Notes on a nanobody for the conserved-motif face of a bacterial Fido domain-containing protein

This site poses a problem of mixed chemistry. Basic side chains stand close to acidic ones, with small oily patches between them, so a binder has to pair charges correctly and still bury some greasy surface. The target is a Fido domain-containing protein from Bacteria, and the binder is a nanobody. Every structure here, and every rise, fall or lack of change in binding, is a computer's estimate; none has been measured at the bench.

Target sequence: MEYLSGEDILVMHSEIVDATGGTHGIRDTELFISIIERPKASFGGTEMHATVFAKAAVYLESLAQYHVFIDGNKRTALAASARFLFVNGYDLTASNTEVEVFVLRTVEEKLGLEEIADWFESNVKRINS
Starting nanobody sequence: EVQLVESGGGLVQPGGSLRLSCAASGFTISRYRMAWFRQAPGKEREFVAESWSGRPTFYGASVVGRFTMSRDDSKNTVYLQMNSLRAEDTAVYYCAAEDFRILENDFDYWGQGTLVTVSS

Predicted structure:
């Protein structure tokens, strides 16, 4: 399982904010650190998020809904979850519009991890055929 | 149509206080992330404070402990109480709102700004 580093996510965020003209900044550094570690979380030796899709959902939910950045949270959440799927052998099959609508829905409706993971699982293909 | 109109800016002496208002129309502030930004002449725009439903108010490091952001849902208005003002607080202050329907920027609606001058 290949996880994203804090640096990977900060580079994505910086590029997104530069492209859109938003305000740079981390709102809460300790929250950011927690978000980076959350996909790896285990209790009693059992991973809390066992599948690649569950872990991708953690990236999306954490970055889109917890607002760790001043700006660019939704775009960063999309980029990070897509990157995580890609480095673990999955490519999103949904159109750009469908993915964007889904990300906006996760923020507006505060979708839970199971719903997000189910959506990812239904909208990917394996890269290394 | 979303509109944000700031008011309450003016001239104030160092150590003084001022209260800014931002009246919103076209949406209900209680369901939106609202923020204050400021821009001094020749400087980049600086984050001041944000308020998000169900979350603590968060402040920029340069103003924490001196500024307080609040809201009045019955008037659809957010406020910025600025205390212990310093010359470095001189800026145009902007109100901003997150439109959850827009993916690119979190803050897509901006007011015209209100000038605060801190001068002896």
């Amino acid at each position: 399982m290949e996880y994203l580093s804090g640096e990977d996510i900060l580079v994505m965020h910086s590029e997104i904010v530069d492209a859109t003209g938003g305000t740079h900044g981390i709102r809460d550094t300790e929250l950011f650190i927690s978000i980076i570690e959350r996909p790896k979380a285990s209790f009693g030796g059992t991973e809390m998020h066992a599948t690649v899709f569950a872990k991708a959902a953690v990236y999306l939910e954490s970055l889109a809904q917890y607002h760790v950045f001043i700006d660019g949270n939704k775009r960063t959440a999309l980029a990070a979850s897509a990157r995580f799927l890609f480095v673990n052998g999955y490519d999103l099959t949904a159109s750009n519009t469908e993915v964007e609508v889904f990300v906006l829905r996760t923020v507006e409706e505060k979708l839970g991890l199971e719903e997000i993971a189910d959506w990812f699982e239904s909208n990917v293909k394996r890269i290394n055929s | 149509e979303v509109q944000l109109v700031e008011s309450g800016g003016g001239l104030v002496q160092p150590g003084g206080s001022l209260r800014l208002s931002c009246a919103a129309s076209g949406f209900t502030i209680s369901r939106y992330r609202m923020a204050w930004f400021r821009q001094a002449p020749g400087k980049e725009r600086e984050f001041v404070a944000e308020s998000w439903s169900g979350r603590p108010t968060f402040y920029g490091a340069s103003v924490v402990g001196r500024f307080t952001m609040s809201r009045d849902d019955s008037k659809n208005t957010v406020y910025l109480q600025m205390n212990s003002l310093r010359a470095e607080d001189t800026a145009v202050y902007y109100c901003a709102a997150e439109d959850f329907r827009i993916l690119e920027n979190d803050f897509d609606y901006w007011g015209q700004g209100t000038l605060v001058t801190v001068s002896s």

Residues are numbered sequentially along each chain, not by an antibody scheme. On the target, Arg27, Lys74, Arg75 and Lys110 supply positive charge, Asp28, Asp71, Glu100 and Glu108 negative charge, and Ile70, Val103, Leu104 and Val107 oily surface. The stretch from His67 to Arg75 belongs to the conserved Fido motif. In the starting binder, Glu50 pairs with target Arg27 and Glu98 with target Lys74. Leu103 lies against Lys74, Arg75, Glu100 and Leu104, while Asn105 and Asp106 hydrogen-bond around Thr20 and Asn73. The starting nanobody is the first parent sequence.

Trial 1. The mutation is p.Phe100Val, in CDR3, and it is a far poorer predicted binder than the parent sequence, which stays in place. Phe100 makes only light contact with target Lys74, Leu104 and Glu108. The valine variant has no reliable modelled pose, so its own contacts cannot be read. The likely cost is the loss of a broad aromatic side chain.

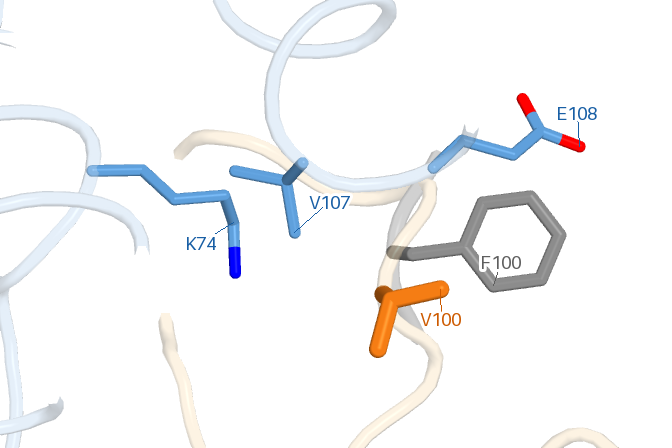
Close-up of p.Phe100Val near target Lys74, Val107 and Glu108, with the old side chain gray, the new one orange and the target's residues blue. Here and below, any dashes link polar atoms that lie close in one sampled model; only those that persist from model to model count as bonds in the text.

Trial 2. The same position is tested with p.Phe100Asp. Predicted binding is reduced, though less severely than with valine, and the parent sequence is kept. Aspartate might be expected to suit target Lys74, but target Glu108 is also nearby, and the model again gives no dependable pose. Losing the aromatic ring fits both results; the contacts do not explain why aspartate costs less than valine.

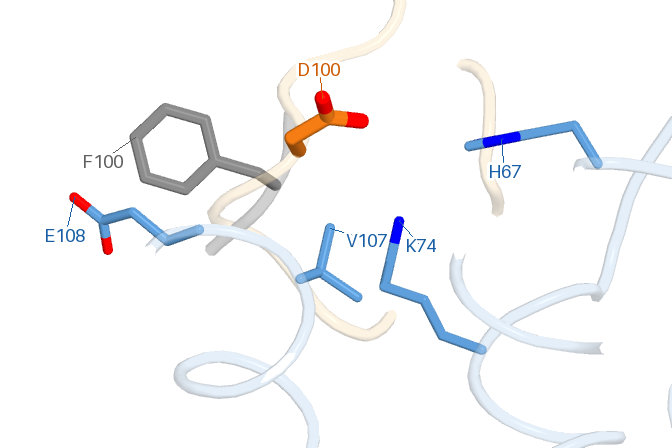
Close-up of p.Phe100Asp with target His67, Lys74, Val107 and Glu108.

Trial 3. p.Trp52Asp + p.Ser53Arg + p.Arg101Lys comes out behind in the prediction, and the parent sequence is unchanged. Before the mutations, Trp52 in CDR2 lies against target His67, Ser53 has no lasting contact, and Arg101 in CDR3 only grazes target Leu104. The variant's pose is too uncertain to show what replaces these contacts. Nothing here separates the three mutations, and the contacts do not explain the loss.

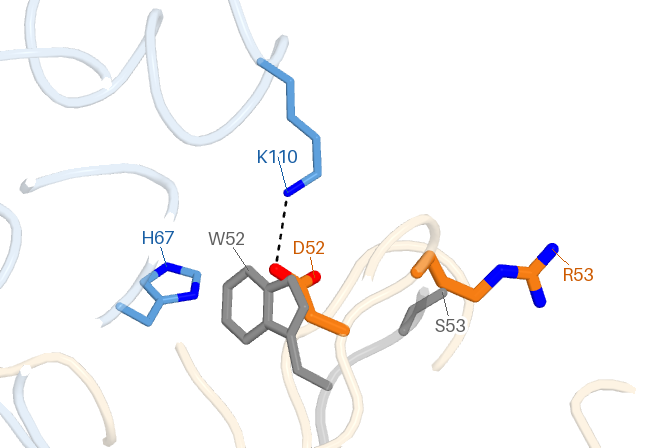
Close-up of p.Trp52Asp + p.Ser53Arg with target His67 and Lys110.

Trial 4. p.Glu50Asp + p.Trp52Asp + p.Leu103Ile + p.Phe107Trp is a better predicted binder and becomes the parent sequence. Asp50 keeps the salt bridge with target Arg27, while Asp52 has only a faint contact with His67. Ile103 still sits against Arg75, Glu100 and Leu104, and exchanges Lys74 for Val103. Phe107 merely brushes Ile70 and Asp71; Trp107 lies against Asp71 and its side chain hydrogen-bonds to the backbone of Ile70. Elsewhere, binder Glu104 now pairs with target Arg75. Tryptophan's combination of ring and polar group may help, but the gain belongs to the whole set.

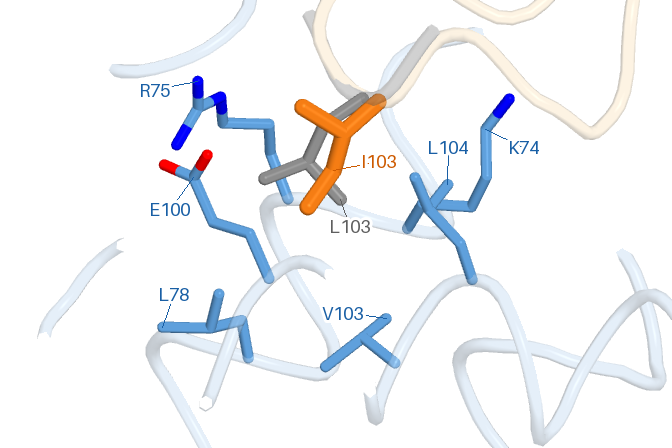
Close-up of p.Leu103Ile with target Lys74, Arg75, Leu78, Glu100, Val103 and Leu104.

Trial 5. With p.Phe58Ile in CDR2, the design is expected to be a weaker binder, so the parent sequence stands. Phe58 covers target Arg27 and Asp28; Ile58 keeps Arg27 but loses Asp28. New contacts from binder Arg55 to Tyr66 and from Ile103 to Lys74 do not offset the change. Isoleucine's smaller, non-aromatic side chain probably covers this charged patch less well.

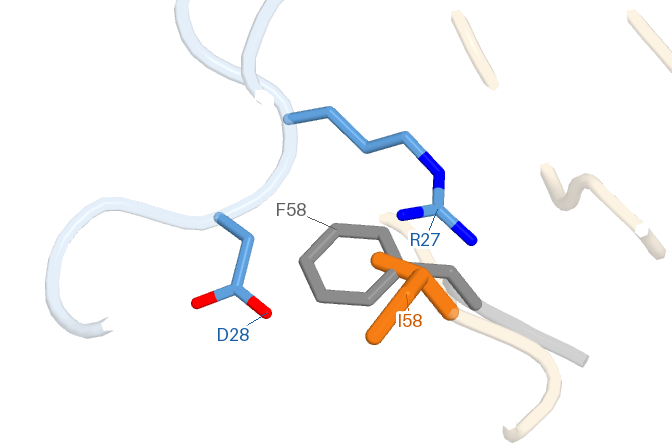
Close-up of p.Phe58Ile with target Arg27 and Asp28.

Trial 6. p.Arg33Leu + p.Glu104Gln + p.Asn105Leu + p.Asp106Lys leaves predicted binding greatly reduced, and the parent sequence is retained. Arg33 in CDR1 rests on target His67 but is close to the like charge of Arg27. In CDR3, Glu104 pairs with Arg75, Asn105 hydrogen-bonds to Thr20, and Asp106 hydrogen-bonds to Asn73 despite being near the like-charged Asp71. No trustworthy pose emerges for the variant. Removing several polar partners together is a plausible cause, but no single mutation can be blamed.

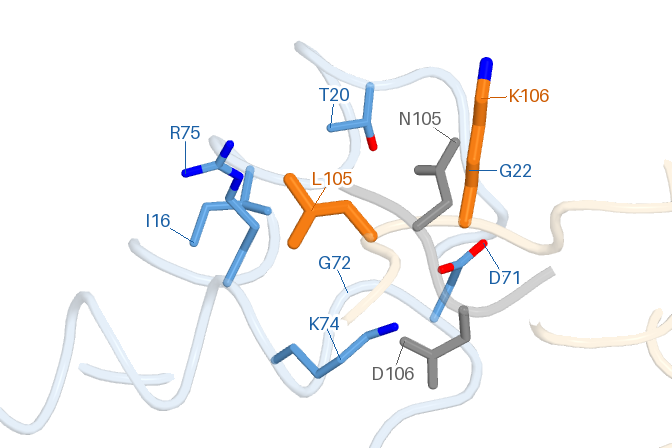
Close-up of p.Asn105Leu + p.Asp106Lys, laid onto the earlier design's pose, with target Ile16, Thr20, Gly22, Asp71, Gly72, Lys74 and Arg75.

Trial 7. p.Glu104Met, made alone, is a far poorer predicted binder, and the parent sequence does not change. Glu104 forms a salt bridge with target Arg75. Methionine is uncharged and cannot form one, and the model does not place the variant with confidence. Loss of the negative charge facing Arg75 is the simplest inference.

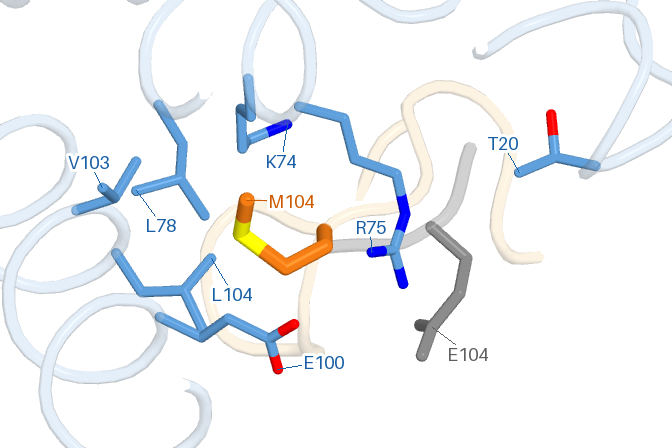
Close-up of p.Glu104Met with target Thr20, Lys74, Arg75, Leu78, Glu100, Val103 and Leu104.

Trial 8. p.Asp50Ser + p.Pro56Arg + p.Phe100Ile falls far behind in the prediction; the parent sequence remains. Asp50 is the salt-bridge partner of target Arg27, a role neutral serine cannot fill. Pro56 has no settled contact, and Phe100 lightly touches Lys74, Leu104 and Val107. The variant's contacts are unresolved. Losing the ring at position 100 would fit the earlier single mutations there, but the shares of the three changes remain unknown.

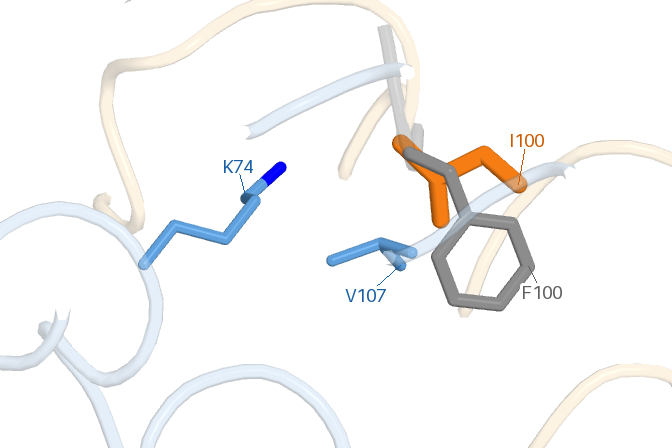
Close-up of p.Phe100Ile with target Lys74 and Val107.

Trial 9. p.Asp52Glu + p.Ile102Thr + p.Glu104Tyr + p.Asp106Val is expected to be a much weaker binder, and the parent sequence is kept. Asp52 hardly reaches His67, and Ile102 holds target Lys74 through its own backbone. Glu104 supplies the charge opposite Arg75, and Asp106 the hydrogen bonds to Asn73. The model finds no reliable arrangement for the mutant. Loss of the acid at 104 agrees with the methionine result, although the other mutations may contribute.

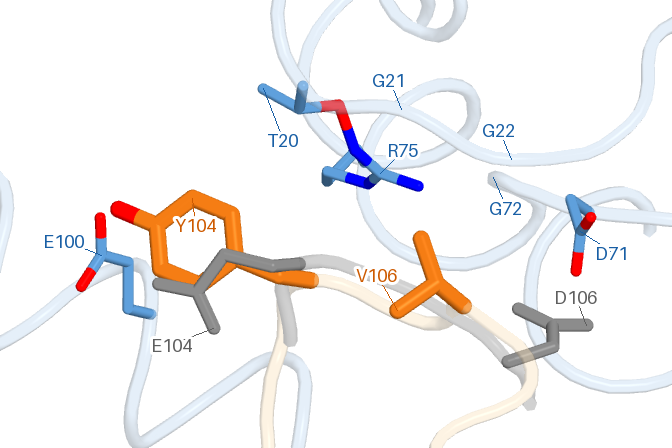
Close-up of p.Glu104Tyr + p.Asp106Val with target Thr20, Gly21, Gly22, Asp71, Gly72, Arg75 and Glu100.

Trial 10. p.Asp50Thr + p.Asp99Glu + p.Arg101Glu + p.Trp107His sharply reduces predicted binding, so the parent sequence carries on. Asp50 pairs with target Arg27, Asp99 reaches Lys74 through its backbone, Arg101 grazes Leu104, and Trp107 contacts Ile70 and Asp71. None of the replacements can be placed confidently. Threonine's lack of charge at position 50 may matter, but the set does not isolate it.

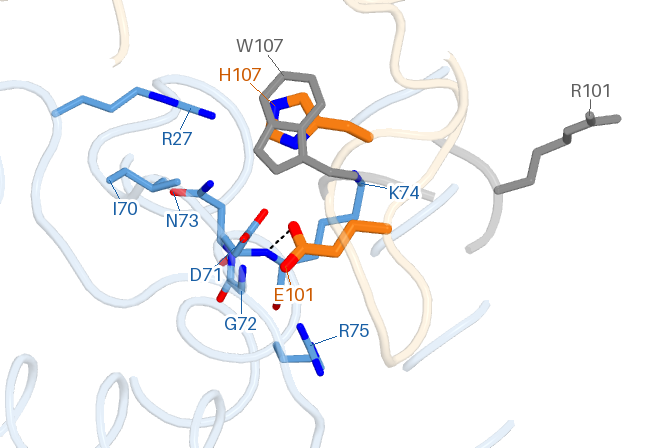
Close-up of p.Arg101Glu + p.Trp107His with target Arg27, Ile70, Asp71, Gly72, Asn73, Lys74 and Arg75.

Trial 11. The single mutation p.Ser53Arg improves predicted binding and enters the parent sequence. Ser53 has no steady contact with the target. Arg53's side chain hydrogen-bonds to the backbones of Val107 and Glu108, and its own backbone bonds to Lys110. It also lies near the like charge of Lys110, so the gain probably reflects a long, polar side chain whose new bonds outweigh that repulsion. Nearby, binder Phe47 gains contact with Arg27 while Phe37 loses Thr23.

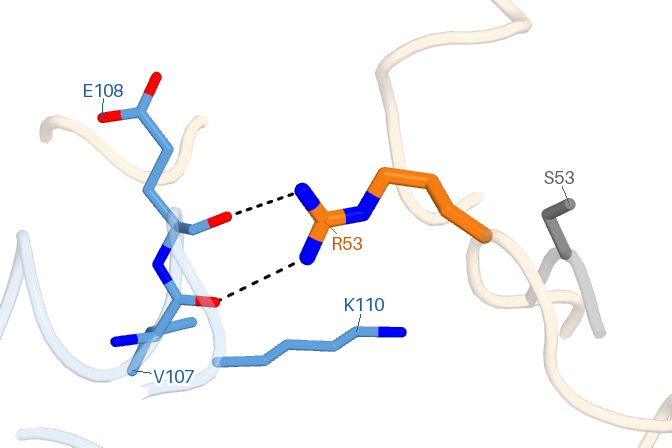
Close-up of p.Ser53Arg with target Val107, Glu108 and Lys110.

Trial 12. p.Phe100Val + p.Arg101Val + p.Glu104Thr is a far poorer predicted binder, and the parent sequence holds. Phe100 now lies against target Val107 and Glu108, but Val100 only grazes Leu104, as does Val101. Thr104 has slight contact with Thr20 and Arg75 in place of the salt bridge. Arg53 also loses its bonds to the backbones of Val107 and Glu108. A new salt bridge from Asp106 to Lys74 does not compensate. The lost ring and lost charge both fit earlier single mutations, though their shares are unclear.

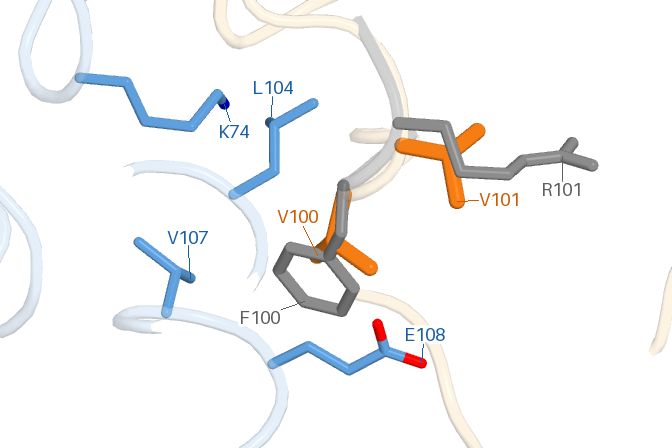
Close-up of p.Phe100Val + p.Arg101Val with target Lys74, Leu104, Val107 and Glu108.

Trial 13. p.Phe58Tyr + p.Ile102Ser + p.Trp107Phe comes out behind in the prediction, leaving the parent sequence as it is. Tyr58 still covers target Arg27 and Asp28, and Ser102 keeps the backbone bond to Lys74. Phe107, however, loses Trp107's hydrogen bond to the backbone of Ile70, although Arg33 gains one there. Arg53 again loses Val107 and Glu108. Phenylalanine's lack of a polar group may contribute, but the mutations are not separated.

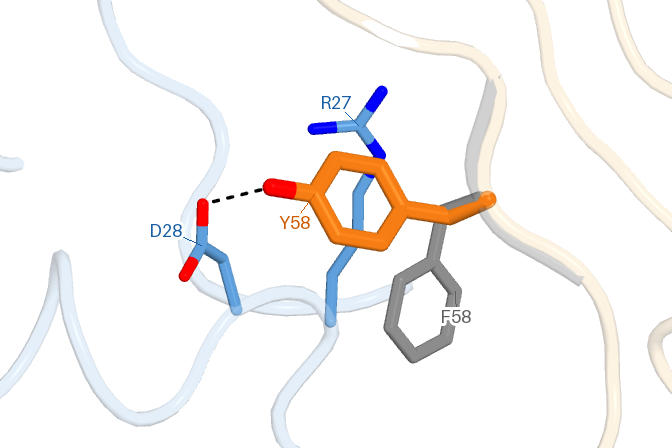
Close-up of p.Phe58Tyr, with the old binder laid onto the new pose, and target Arg27 and Asp28.

Trial 14. p.Arg55Pro + p.Thr57Pro + p.Arg101Lys is expected to be a stronger binder and supplies the new parent sequence. Arg55 gives up its contact with target Tyr66, and Pro55 just reaches Lys110. Position 57 touches nothing steadily before or after, and Lys101 grazes Leu104 much as Arg101 does. Binder Arg45 gains a hydrogen bond to Thr23. These contacts do not explain the improvement, and no one mutation earns the credit.

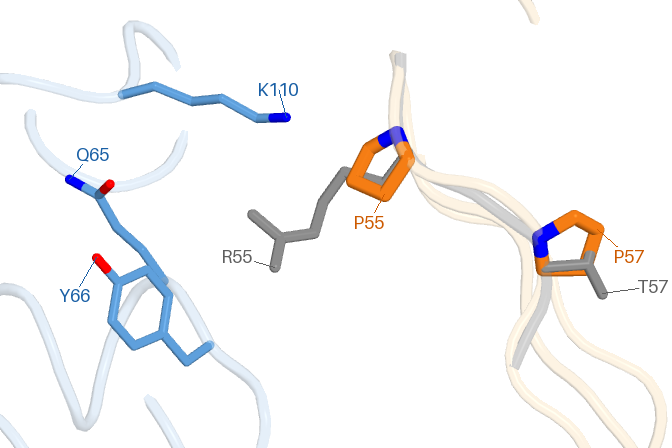
Close-up of p.Arg55Pro + p.Thr57Pro with target Gln65, Tyr66 and Lys110.

Trial 15. p.Arg53Asp alone makes a far weaker predicted binder, and the parent sequence is not replaced. Asp53 forms a salt bridge with target Lys110, yet Arg53's bonds to the backbones of Val107 and Glu108 disappear. Binder Phe47 also leaves Arg27, and Phe58 leaves Asp28. The short acid probably cannot replace the longer arginine's bonds, even with a better charge match to Lys110.

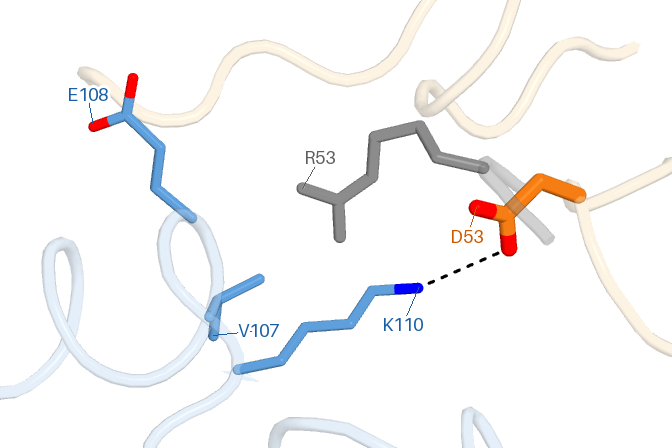
Close-up of p.Arg53Asp with target Val107, Glu108 and Lys110.

Trial 16. p.Arg33Met + p.Pro55Trp + p.Asn105Thr greatly lowers predicted binding; the parent sequence stays. Met33 keeps contact with target His67 and removes the like charge near Arg27. Trp55 finds no lasting contact. Thr105 retains the backbone bond to Lys74 but loses Asn105's side-chain bond to Thr20. That lost polar contact may contribute, but the contacts do not clearly account for so large a drop.

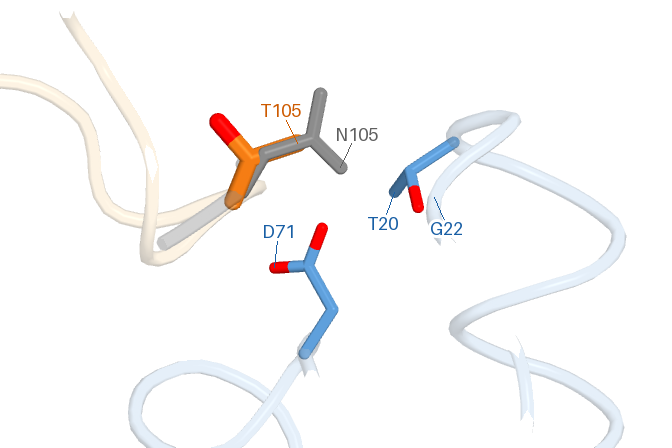
Close-up of p.Asn105Thr with target Thr20, Gly22 and Asp71.

Trial 17. p.Ile103Asp, a lone mutation, falls far behind in the prediction, and the parent sequence is retained. Ile103 lies among target Arg75, Glu100, Val103 and Leu104. Asp103 keeps only a backbone hydrogen bond to Arg75. Neighboring Ile102 moves onto Glu100 and Val103, but its backbone bond to Lys74 is lost, as is that of Asp99. A small, charged side chain is probably a poor substitute for an oily one beside Val103 and Leu104.

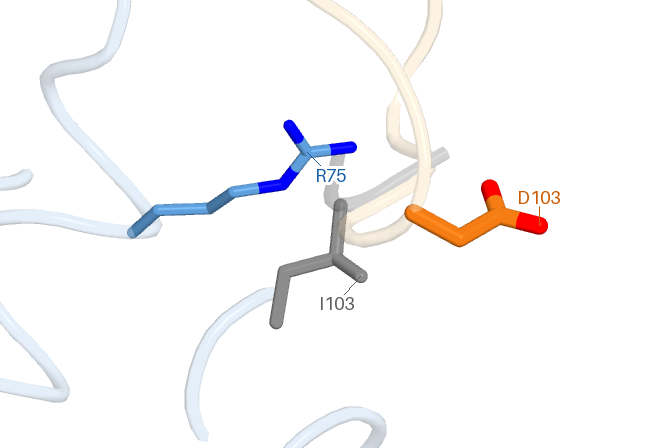
Close-up of p.Ile103Asp, with the old binder laid onto the new pose, and target Arg75.

Trial 18. p.Arg33Tyr + p.Phe58Tyr + p.Ile102Tyr is a much poorer predicted binder, so the parent sequence is again kept. Tyr33 hydrogen-bonds to target Arg27 and still covers His67. Tyr58 adds a bond to the backbone of Arg27, and Tyr102 keeps its backbone bond to Lys74. Against this, Ile103 loses Leu104, Arg45 loses Thr23, and Arg53 loses its backbone bond to Lys110. The contacts do not settle why the total is so unfavorable.

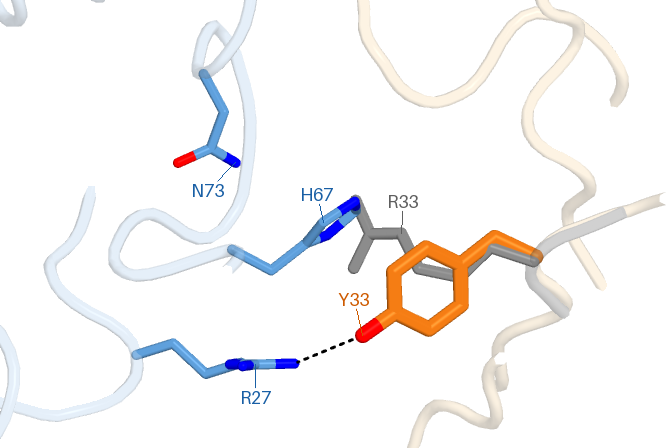
Close-up of p.Arg33Tyr with target Arg27, His67 and Asn73.

The overall best design is the parent sequence set in trial 14. It differs from the start by p.Glu50Asp + p.Trp52Asp + p.Ser53Arg + p.Arg55Pro + p.Thr57Pro + p.Arg101Lys + p.Leu103Ile + p.Phe107Trp, and is a far better predicted binder than the starting nanobody.

Final nanobody sequence: EVQLVESGGGLVQPGGSLRLSCAASGFTISRYRMAWFRQAPGKEREFVADSDRGPPPFYGASVVGRFTMSRDDSKNTVYLQMNSLRAEDTAVYYCAAEDFKIIENDWDYWGQGTLVTVSS

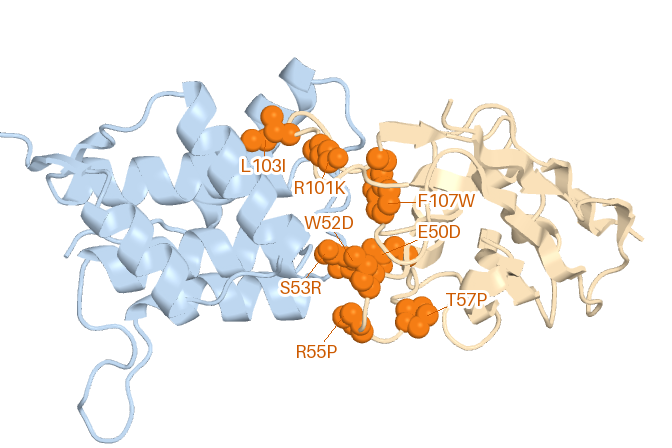
The whole final complex, with the target pale blue, the binder pale orange and the side chains that differ from the start shown as orange spheres.

What this target wants from a binder, as far as the predictions go, is a set of distinct side chains across CDR2 and CDR3. The clearest preferences come from single mutations. Position 104 favors an acid facing target Arg75. Position 100 favors phenylalanine near Val107 and Glu108, with both valine and aspartate predicted to be worse. Position 103 favors an oily side chain beside Val103 and Leu104; leucine and isoleucine both appear in parent sequences, while aspartate is strongly disfavored. Position 53 favors arginine, which reaches the backbones of Val107 and Glu108, over serine or aspartate. Position 58 favors phenylalanine over isoleucine against Arg27 and Asp28; tyrosine there remains unresolved.

Other preferences are less certain because the mutations come in groups. An acid at 50 suits Arg27, tryptophan at 107 suits Ile70 and Asp71, and Asn105 and Asp106 offer polar contacts to Thr20 and Asn73. Position 33 is unresolved: Arg33 sits near a like charge, yet every set that replaces it is predicted to be worse. Asp52, Arg53 and Lys101 appear together in a losing set and later in the best design, so the surrounding sequence seems to matter.

The predictions therefore favor avoiding neutral side chains at 104, a charge at 103 and the loss of the ring at 100. They also caution against judging a mutation by one attractive new contact: Asp53 gains a salt bridge and still comes out far behind.